The starting design was a nanobody of 125 residues, modelled against cytochrome c6 from Methylotuvimicrobium. It sat across a short helical stretch of the target and the neighbouring loops, making mostly nonpolar contacts through CDR2, CDR3 and part of its framework. The structures and outcomes described here were all computed, with each design judged at its predicted interface, and none was measured.

Target sequence: MSKSLKIALFSALSLTAVGVAQANDVFNKNCVACHAGGKNVMNPDKTLSSESLEKNGVNSLDAIKKLVSEGKSPMPGFASTLSKEEIESVSAYVLEQAKKGW

Starting nanobody: QVQLQESGGGLVQAGGSLRLSCAASGRTVSDLNMGWFRKAPGKEREFVAAILPPNGMIYYADSVKGRFAFSRDNAKNTVYLQMNSLKPEDTAVYYCVAWLVVTAGENVLEIELYWGQGTQVTVSS

Predicted starting complex, target first:
Amino acid sequence: MSKSLKIALFSALSLTAVGVAQANDVFNKNCVACHAGGKNVMNPDKTLSSESLEKNGVNSLDAIKKLVSEGKSPMPGFASTLSKEEIESVSAYVLEQAKKGW
Amino acid sequence: QVQLQESGGGLVQAGGSLRLSCAASGRTVSDLNMGWFRKAPGKEREFVAAILPPNGMIYYADSVKGRFAFSRDNAKNTVYLQMNSLKPEDTAVYYCVAWLVVTAGENVLEIELYWGQGTQVTVSS
């Protein structure tokens, strides 16, 4: 009886609380108009799906951070408008969502 | 539910200027993501410019930055694309586009896109 209560509640809450809430705020303010659901309104062939990220060579945290920082037309660079911590947070969010299938 | 009507296309010589208009109905332009795309023969459709609410941030493709200016007239429910220093490479059918992010609760379900019929711009050398 005691084992099922401890394991299920503790493990689920710890993993979901930390990364998702902060990354969602940056994404919702800066990215969602074009990238809602992992899509790409301005370039429909280059989505944020795992398959598309891998095909385009941006399937790592460092590659996504570089892309968000520098931009790639028509996507603007965010180095002057977001902090390094915000760029890392949203880049981790994109990579995590791509692994989940959005 | 959103209808878009472009106008202002035509033939212009290289170095010339043209202003495209896009009148919207069904929704207020200040509530829409609005943009311009273009399609040249034998090429894929490409992004030109967009304005995104609520901040009214304006985005340009690198190929048109500094030459094209996007503006919005809320009273006329119309957006404009002022095209200056036109080049033969700017020859295309220009489409006004509007889109919305559709959500259910916290989940993003889809992006709804609405396209105009297009207006031809031809830049002669």
């Amino acid at each position: 009886m005691s084992k099922s209560l401890k394991i299920a509640l503790f493990s689920a809450l710890s993993l979901t609380a930390v990364g998702v809430a902060q990354a969602n705020d940056v994404f919702n303010k800066n990215c969602v108009a074009c990238h809602a659901g992992g899509k790409n309104v301005m370039n429909p062939d280059k989505t944020l799906s795992s398959e598309s990220l891998e095909k385009n060579g941006v399937n790592s945290l460092d590659a996504i951070k570089k892309l968000v920082s520098e931009g790639k037309s028509p996507m603007p660079g965010f180095a002057s408008t977001l902090s390094k911590e915000e760029i890392e947070s949203v880049s981790a969010y994109v990579l995590e969502q791509a692994k989940k299938g959005w | 539910q959103v209808q878009l009507q472009e106008s202002g296309g035509g033939l212009v010589q290289a170095g010339g200027s043209l202003r495209l208009s896009c009148a919207a109905s069904g929704r207020t332009v200040s509530d829409l993501n609005m943009g311009w795309f273009r399609k040249a023969p034998g090429k894929e459709r490409e992004f030109v410019a967009a304005i995104l609410p609520p901040n009214g941030m304006i985005y340009y493709a690198d190929s048109v930055k500094g030459r094209f200016a996007f503006s919005r007239d809320n009273a006329k429910n119309t957006v404009y694309l002022q095209m200056n220093s036109l080049k033969p490479e700017d020859t295309a059918v220009y489409y006004c586009v509007a889109w919305l992010v559709v959500t259910a609760g916290e989940n993003v379900l889809e992006i709804e896109l609405y396209w105009g019929q297009g207006t031809q711009v031809t830049v002669s050398s």

Residues are numbered sequentially along each chain, without an antibody numbering scheme. In the binder's CDR3, Trp99 donated a hydrogen bond to the backbone of the target's Ala33 and rested against its Val41. Binder residues Val101, Val108 and Ile111 gathered around the target's Ala36, with Val101 also reaching Val32 and Ile111 reaching Val41. From CDR2, Leu52 met the target's Ala33 and Tyr59 met its Pro76. In the framework, Phe47 lay against the target's Met42 and Pro74, while Glu44 sat near a like charge, the target's Asp45.

A script chose the substitutions, and each round was built on and compared with the current lead, the best design up to that point.

Round 1 changed Asn33 to Ile in the binder's CDR1, where the asparagine only grazed the target's Ala33. The modelled interaction got much weaker, and the variant could not be placed on the target with confidence. So faint a contact does not explain so large a loss. The asparagine may have supported the nearby binding loops in a way that a branched, nonpolar side chain could not.

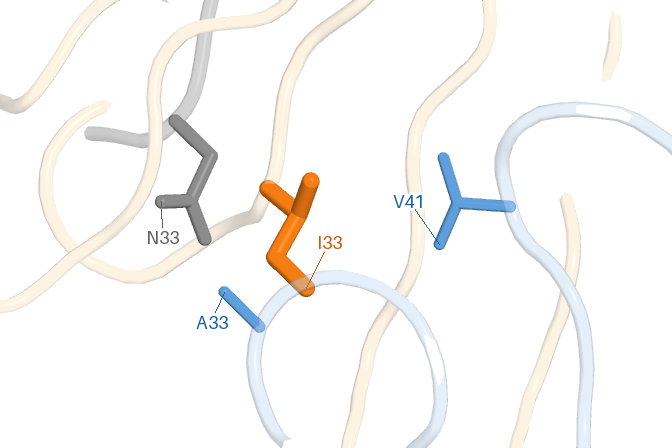
Asn33 to Ile near the target's Ala33 and Val41, with the old side chain in gray, the new one in orange and target residues in blue. Dashes in these pictures mark polar contacts in a single prediction; the text follows the consensus of the predictions, so the two can differ.

In round 2, the substitution was Leu52 to Gln in CDR2, at a leucine that leaned on the target's Ala33. Predicted affinity fell. Again no reliable pose emerged, so there were no new contacts to read. Alanine offers only a methyl group, and a polar amide was probably a poor partner for it.

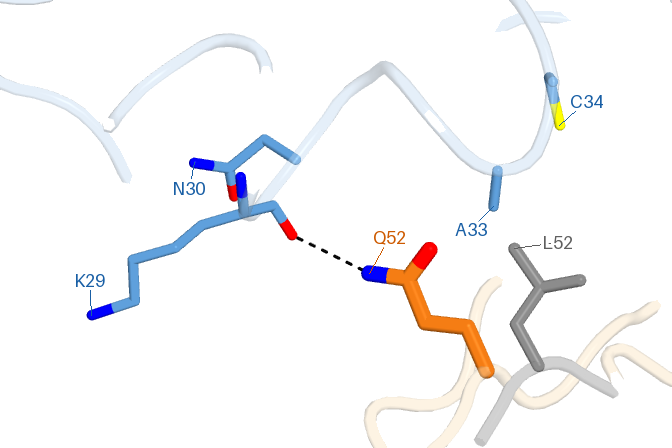
Leu52 to Gln, shown with the target's Lys29, Asn30, Ala33 and Cys34.

Round 3 took Pro54 to Phe, also in CDR2. The proline had no consistent contact with the target. The modelled interface improved, and the variant became the current lead. The new ring lay against the target's Lys29, Asn30 and Ala33, probably because it was long enough to reach a helix surface that proline had left uncovered. Even polar residues such as lysine have carbon-rich stretches on which a ring can rest.

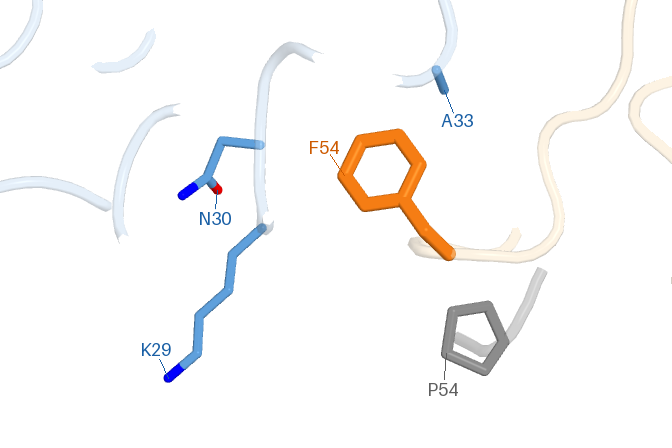
Pro54 to Phe beside the target's Lys29, Asn30 and Ala33.

Round 4 changed Leu109 to Phe in CDR3, where the leucine brushed the target's Asn28, Val32, Ala36 and Gly37. Predicted affinity rose, so Phe109 was carried forward alongside Phe54. The phenylalanine settled onto the target's Val32, although the binder's Val101 lost its contact with Ala36. A broad ring firmly seated on a nonpolar side chain seems to have been worth more than several glancing touches.

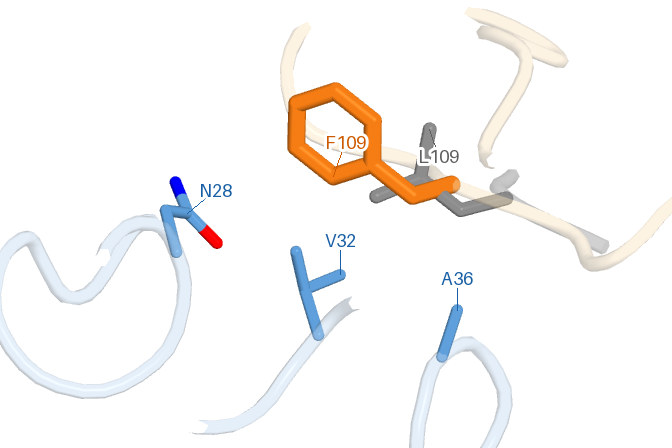
Leu109 to Phe, with the target's Asn28, Val32 and Ala36.

Round 5 tried Tyr59 to Asn in CDR2. In the current lead, this tyrosine rested on the target's Met42 and Pro76. The modelled interface deteriorated sharply. Asn59 touched the target's Pro74 and formed a hydrogen bond to its backbone, and the binder's Pro53 picked up Ala33, but the tyrosine's contacts were gone. Methionine and proline both pair well with aromatic rings, and the new hydrogen bond apparently could not repay the loss of that packing.

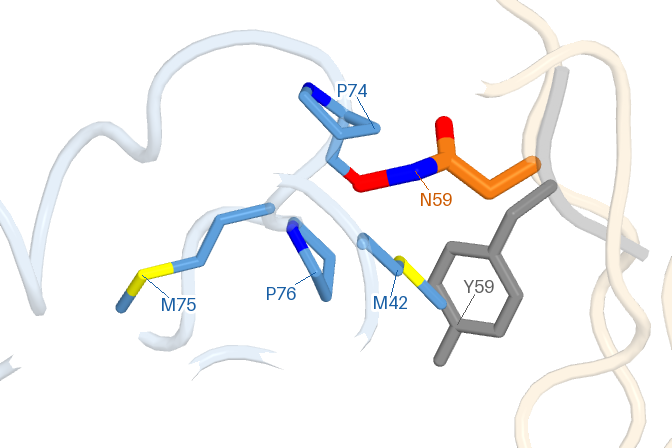
Tyr59 to Asn, drawn with the target's Met42, Pro74, Met75 and Pro76.

Round 6 changed Val101 to Leu in CDR3, where the valine now sat against the target's Val32 and Ala33. This substitution was expected to hurt binding. Leucine touched the same residues, so the contacts give no clear explanation. Its extra length and flexibility may have fitted less well in a space that valine already filled.

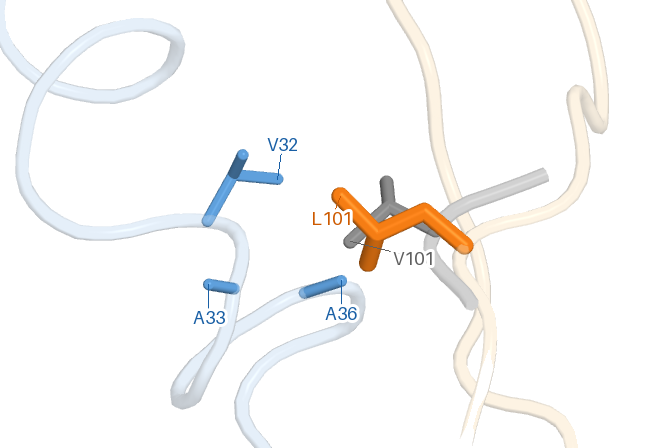
Val101 to Leu next to the target's Val32, Ala33 and Ala36.

For round 7, the change was Asn107 to Met, at a CDR3 position that lay against the target's loop residues Ala21 and Ala23. The modelled interaction got weaker. Methionine found no lasting contact, and the binder's Ile111 lost its contact with the target's Cys34. Making a side chain more hydrophobic evidently did not ensure that it would pack, even with alanines nearby.

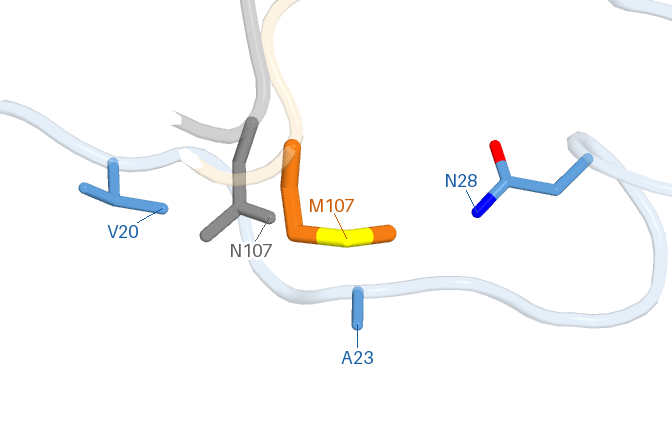
Asn107 to Met with the target's Val20, Ala23 and Asn28, the old binder laid onto the new pose.

Round 8 combined Tyr59 to Trp with Val101 to Ile. The tyrosine had covered the target's Met42 and Pro76, and the valine its Val32 and Ala33. Predicted affinity fell steeply. Both new residues kept those partners and added others: Trp59 reached Cys34 and hydrogen-bonded to the backbone of Pro74, while Ile101 reached Ala36.

However, the whole pose shifted. The binder's Leu52 moved from the target's Met42 to Ala33, its Met57 met Phe78 and its Trp99 met Met42, while its Phe54 came away from Asn30 and Ala33. The added bulk may have pushed the binder out of a better seat, though neither substitution can be blamed alone.

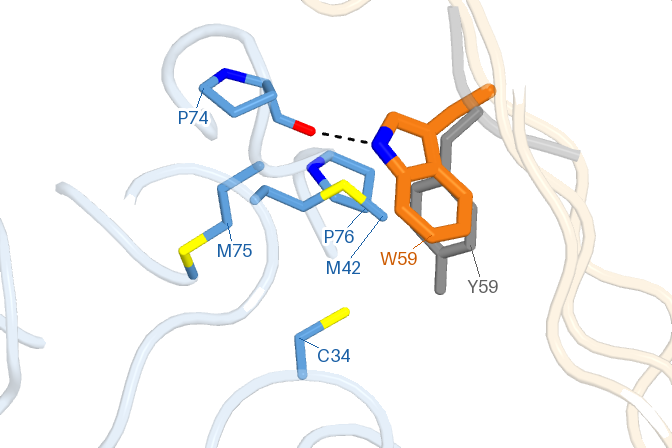
Tyr59 to Trp with the target's Cys34, Met42, Pro74, Met75 and Pro76, the old binder laid onto the new pose.

Round 9 changed the binder's Asn107 to Asp, giving a negative charge to the side chain that rested on the target's Ala21 and Ala23. The modelled interface deteriorated. Although almost the same shape as asparagine, aspartate held no stable contact. A carboxylate is costly to draw out of water, and the alanines probably offered nothing in return.

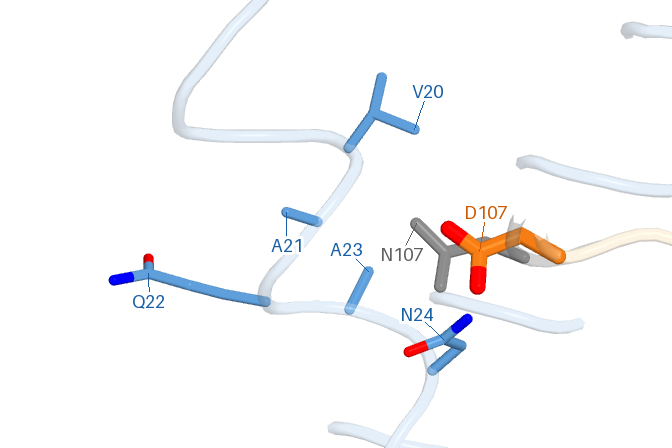
Asn107 to Asp beside the target's Val20, Ala21, Gln22, Ala23 and Asn24.

Round 10 put a positive charge at the same spot by Ala21 and Ala23, with Asn107 to Lys. Predicted affinity fell. Lysine also failed to settle on the target, and the binder's Ile111 again lost Cys34. Since a nonpolar side chain and both charges had all let go of this loop, the likeliest reading was that it suited a residue that was both compact and neutral.

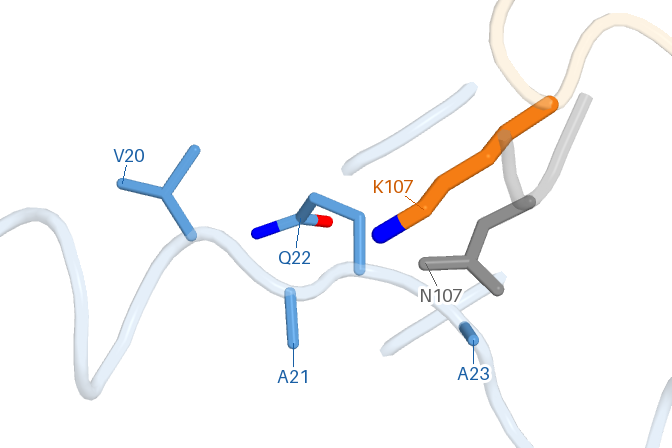
Asn107 to Lys beside the target's Val20, Ala21, Gln22 and Ala23.

In round 11, the substitution was Trp99 to Met in CDR3. The tryptophan hydrogen-bonded to the backbone of the target's Ala33 and leaned on Val41. The change was expected to hurt badly, and it left no dependable pose. Methionine is nonpolar but has neither the rigid ring nor its NH donor, so it probably removed both parts of an anchor at once.

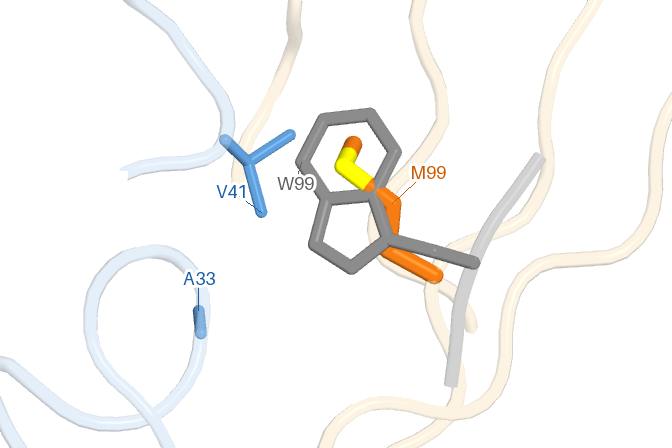
Trp99 to Met, shown with the target's Ala33 and Val41.

Round 12 paired Asn107 to Phe with Phe109 to Ser. The asparagine had touched the target's Ala21 and Ala23, and the phenylalanine its Val32. The modelled interaction got weaker. Phe107 made no persistent contact, while Ser109 formed a backbone-to-backbone hydrogen bond with the target's Gly37, and the binder's Val101 regained Ala36. Both original side-chain contacts were lost, which likely outweighed those gains, but the cost cannot be divided between the substitutions.

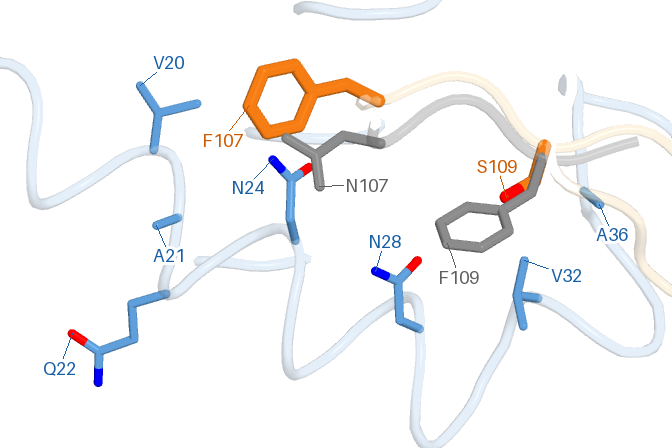
Asn107 to Phe and Phe109 to Ser, with the target's Val20, Ala21, Gln22, Asn24, Asn28, Val32 and Ala36.

Round 13 made Trp99 to Met together with Val101 to Trp. Trp99 had engaged the target's Ala33 backbone and Val41, and Val101 its Val32 and Ala33. Predicted affinity dropped a long way, and the pose could not be trusted. Met99 alone had done the same, so this said little about Trp101 except that a nearby tryptophan did not make up for the missing one.

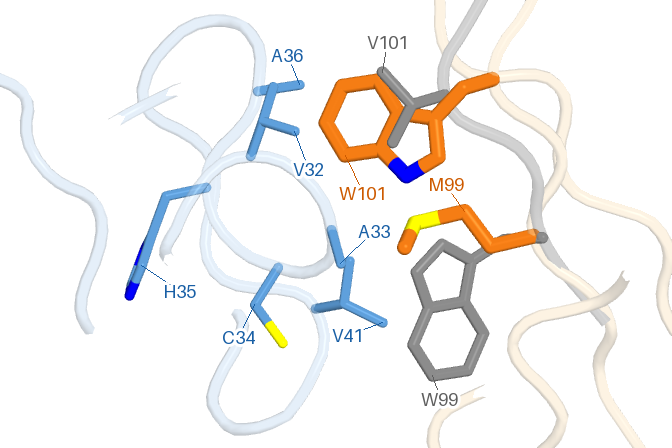
Trp99 to Met and Val101 to Trp, laid onto the earlier design's pose, with the target's Val32, Ala33, Cys34, His35, Ala36 and Val41.

Round 14 brought Glu106 to Pro and Ile111 to Phe, both in CDR3. The glutamate only skimmed the target's Ala21, while the isoleucine lay on Cys34, Ala36 and Val41. The modelled interaction got stronger, and this pair joined the current lead. Phe111 kept the isoleucine's partners and extended to Ala33, His35 and Lys39. Pro106 still only skimmed Ala21, and the binder's Val101 traded Ala33 for Ala36. The wider reach of the ring is a plausible cause, but proline may also have stiffened the loop, and neither was tested alone.

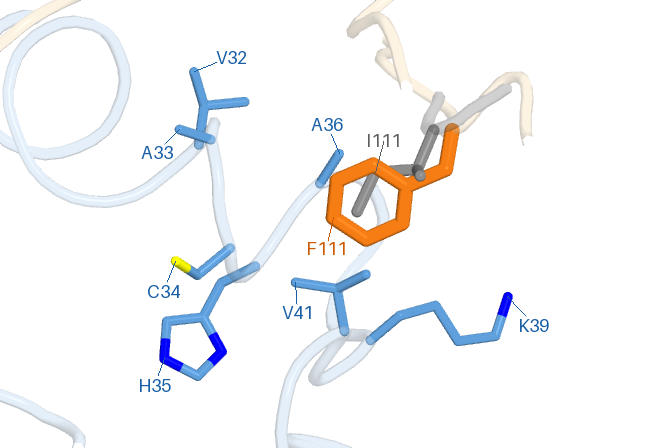
Ile111 to Phe among the target's Val32, Ala33, Cys34, His35, Ala36, Lys39 and Val41.

Round 15 changed the binder's Val29 to Ala, at a CDR1 position with no regular target contact. Predicted affinity stayed about level, and the current lead was kept. The alanine also stayed clear of the target, though the binder's Val101 picked up Ala33 again. This side chain probably lay too far from the interface for trimming it to matter.

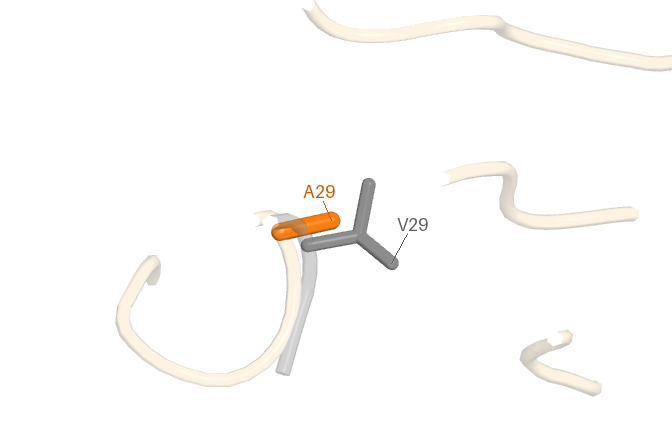
Val29 to Ala, with no target residue close enough to be drawn.

Round 16 tried Leu52 to Val in CDR2, where the leucine by now rested on the target's Met42. The modelled interface deteriorated. Valine made only faint contact with Cys34 and Met42, while the binder's Val101 gained Ala33. The replacement was still nonpolar but, being a carbon shorter, apparently lacked the reach to pack firmly.

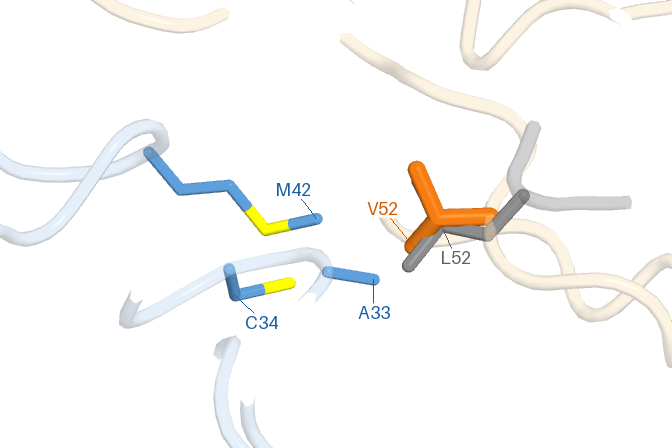
Leu52 to Val near the target's Ala33, Cys34 and Met42.

In round 17, the same leucine on the target's Met42 was replaced by Leu52 to Glu. The modelled interaction got far weaker. Glutamate kept no firm contact, the binder's Phe54 lost Asn30 and Ala33, and its Asn107 lost Ala21. A charge beside this nonpolar patch probably unsettled the wider interface. Together with glutamine and valine, it suggested that the position needed both leucine's length and its hydrophobicity.

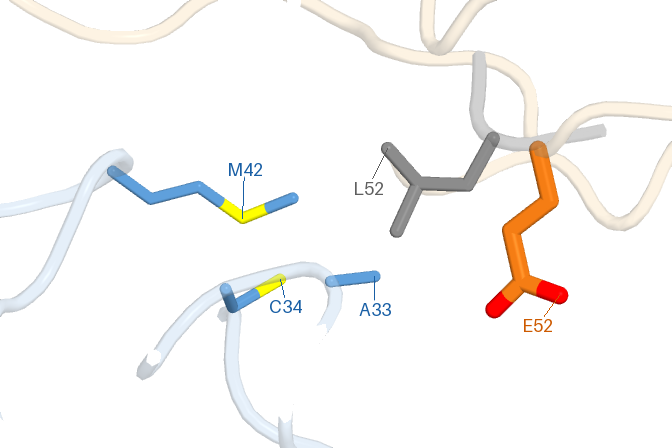
Leu52 to Glu near the target's Ala33, Cys34 and Met42.

The best design overall came from round 14. It carried Pro54 to Phe, Glu106 to Pro, Leu109 to Phe and Ile111 to Phe, and its confidently modelled interface was much improved over the start.

Final nanobody: QVQLQESGGGLVQAGGSLRLSCAASGRTVSDLNMGWFRKAPGKEREFVAAILPFNGMIYYADSVKGRFAFSRDNAKNTVYLQMNSLKPEDTAVYYCVAWLVVTAGPNVFEFELYWGQGTQVTVSS

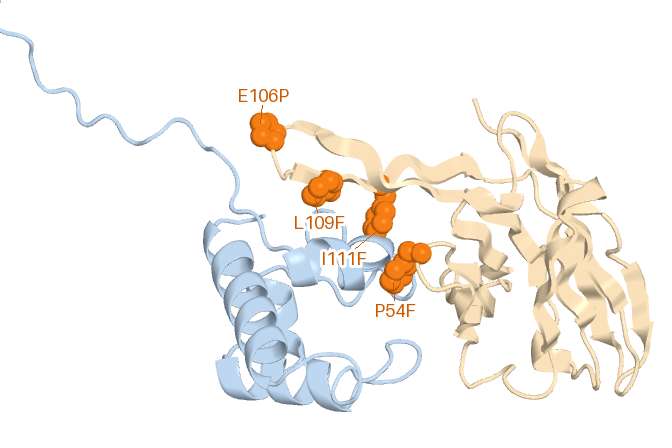
The whole final complex, with the target in pale blue, the binder in pale orange and the side chains that differ from the start as orange spheres.

For this target, the predictions favored aromatic cover over the helix from Asn28 to His35 and the loop after it. The binder's Trp99 appeared to be an anchor, with a ring on the target's Val41 and a hydrogen bond to its Ala33 backbone. Around it, Phe54 covered the target's Asn30 and Ala33, Phe109 covered Asn28 and Val32 while bonding backbone to backbone with Gly37, and Phe111, introduced along with Pro106, spanned Ala33 to Ala36, Lys39 and Val41.

On the patch formed by the target's Met42, Pro74 and Pro76, the models favored tyrosine at binder position 59 and a nonpolar side chain of leucine's length at 52. The framework added Phe47 on that patch and a hydrogen bond from Asp62 to the target's Ser73, though neither was varied. Compact residues were preferred elsewhere in the binder: valine at 101 against the target's Val32 and Ala36, neutral asparagine at 107 against Ala21 and Ala23, and asparagine over isoleucine at 33.

The predictions argued against polar or shorter side chains at binder position 52, charge or bulk at 107, enlarging 101, and giving up the rings at 59 or 99. Larger side chains tended to be favored where they reached uncovered surface, and a new hydrogen bond did not rescue variants that lost existing packing.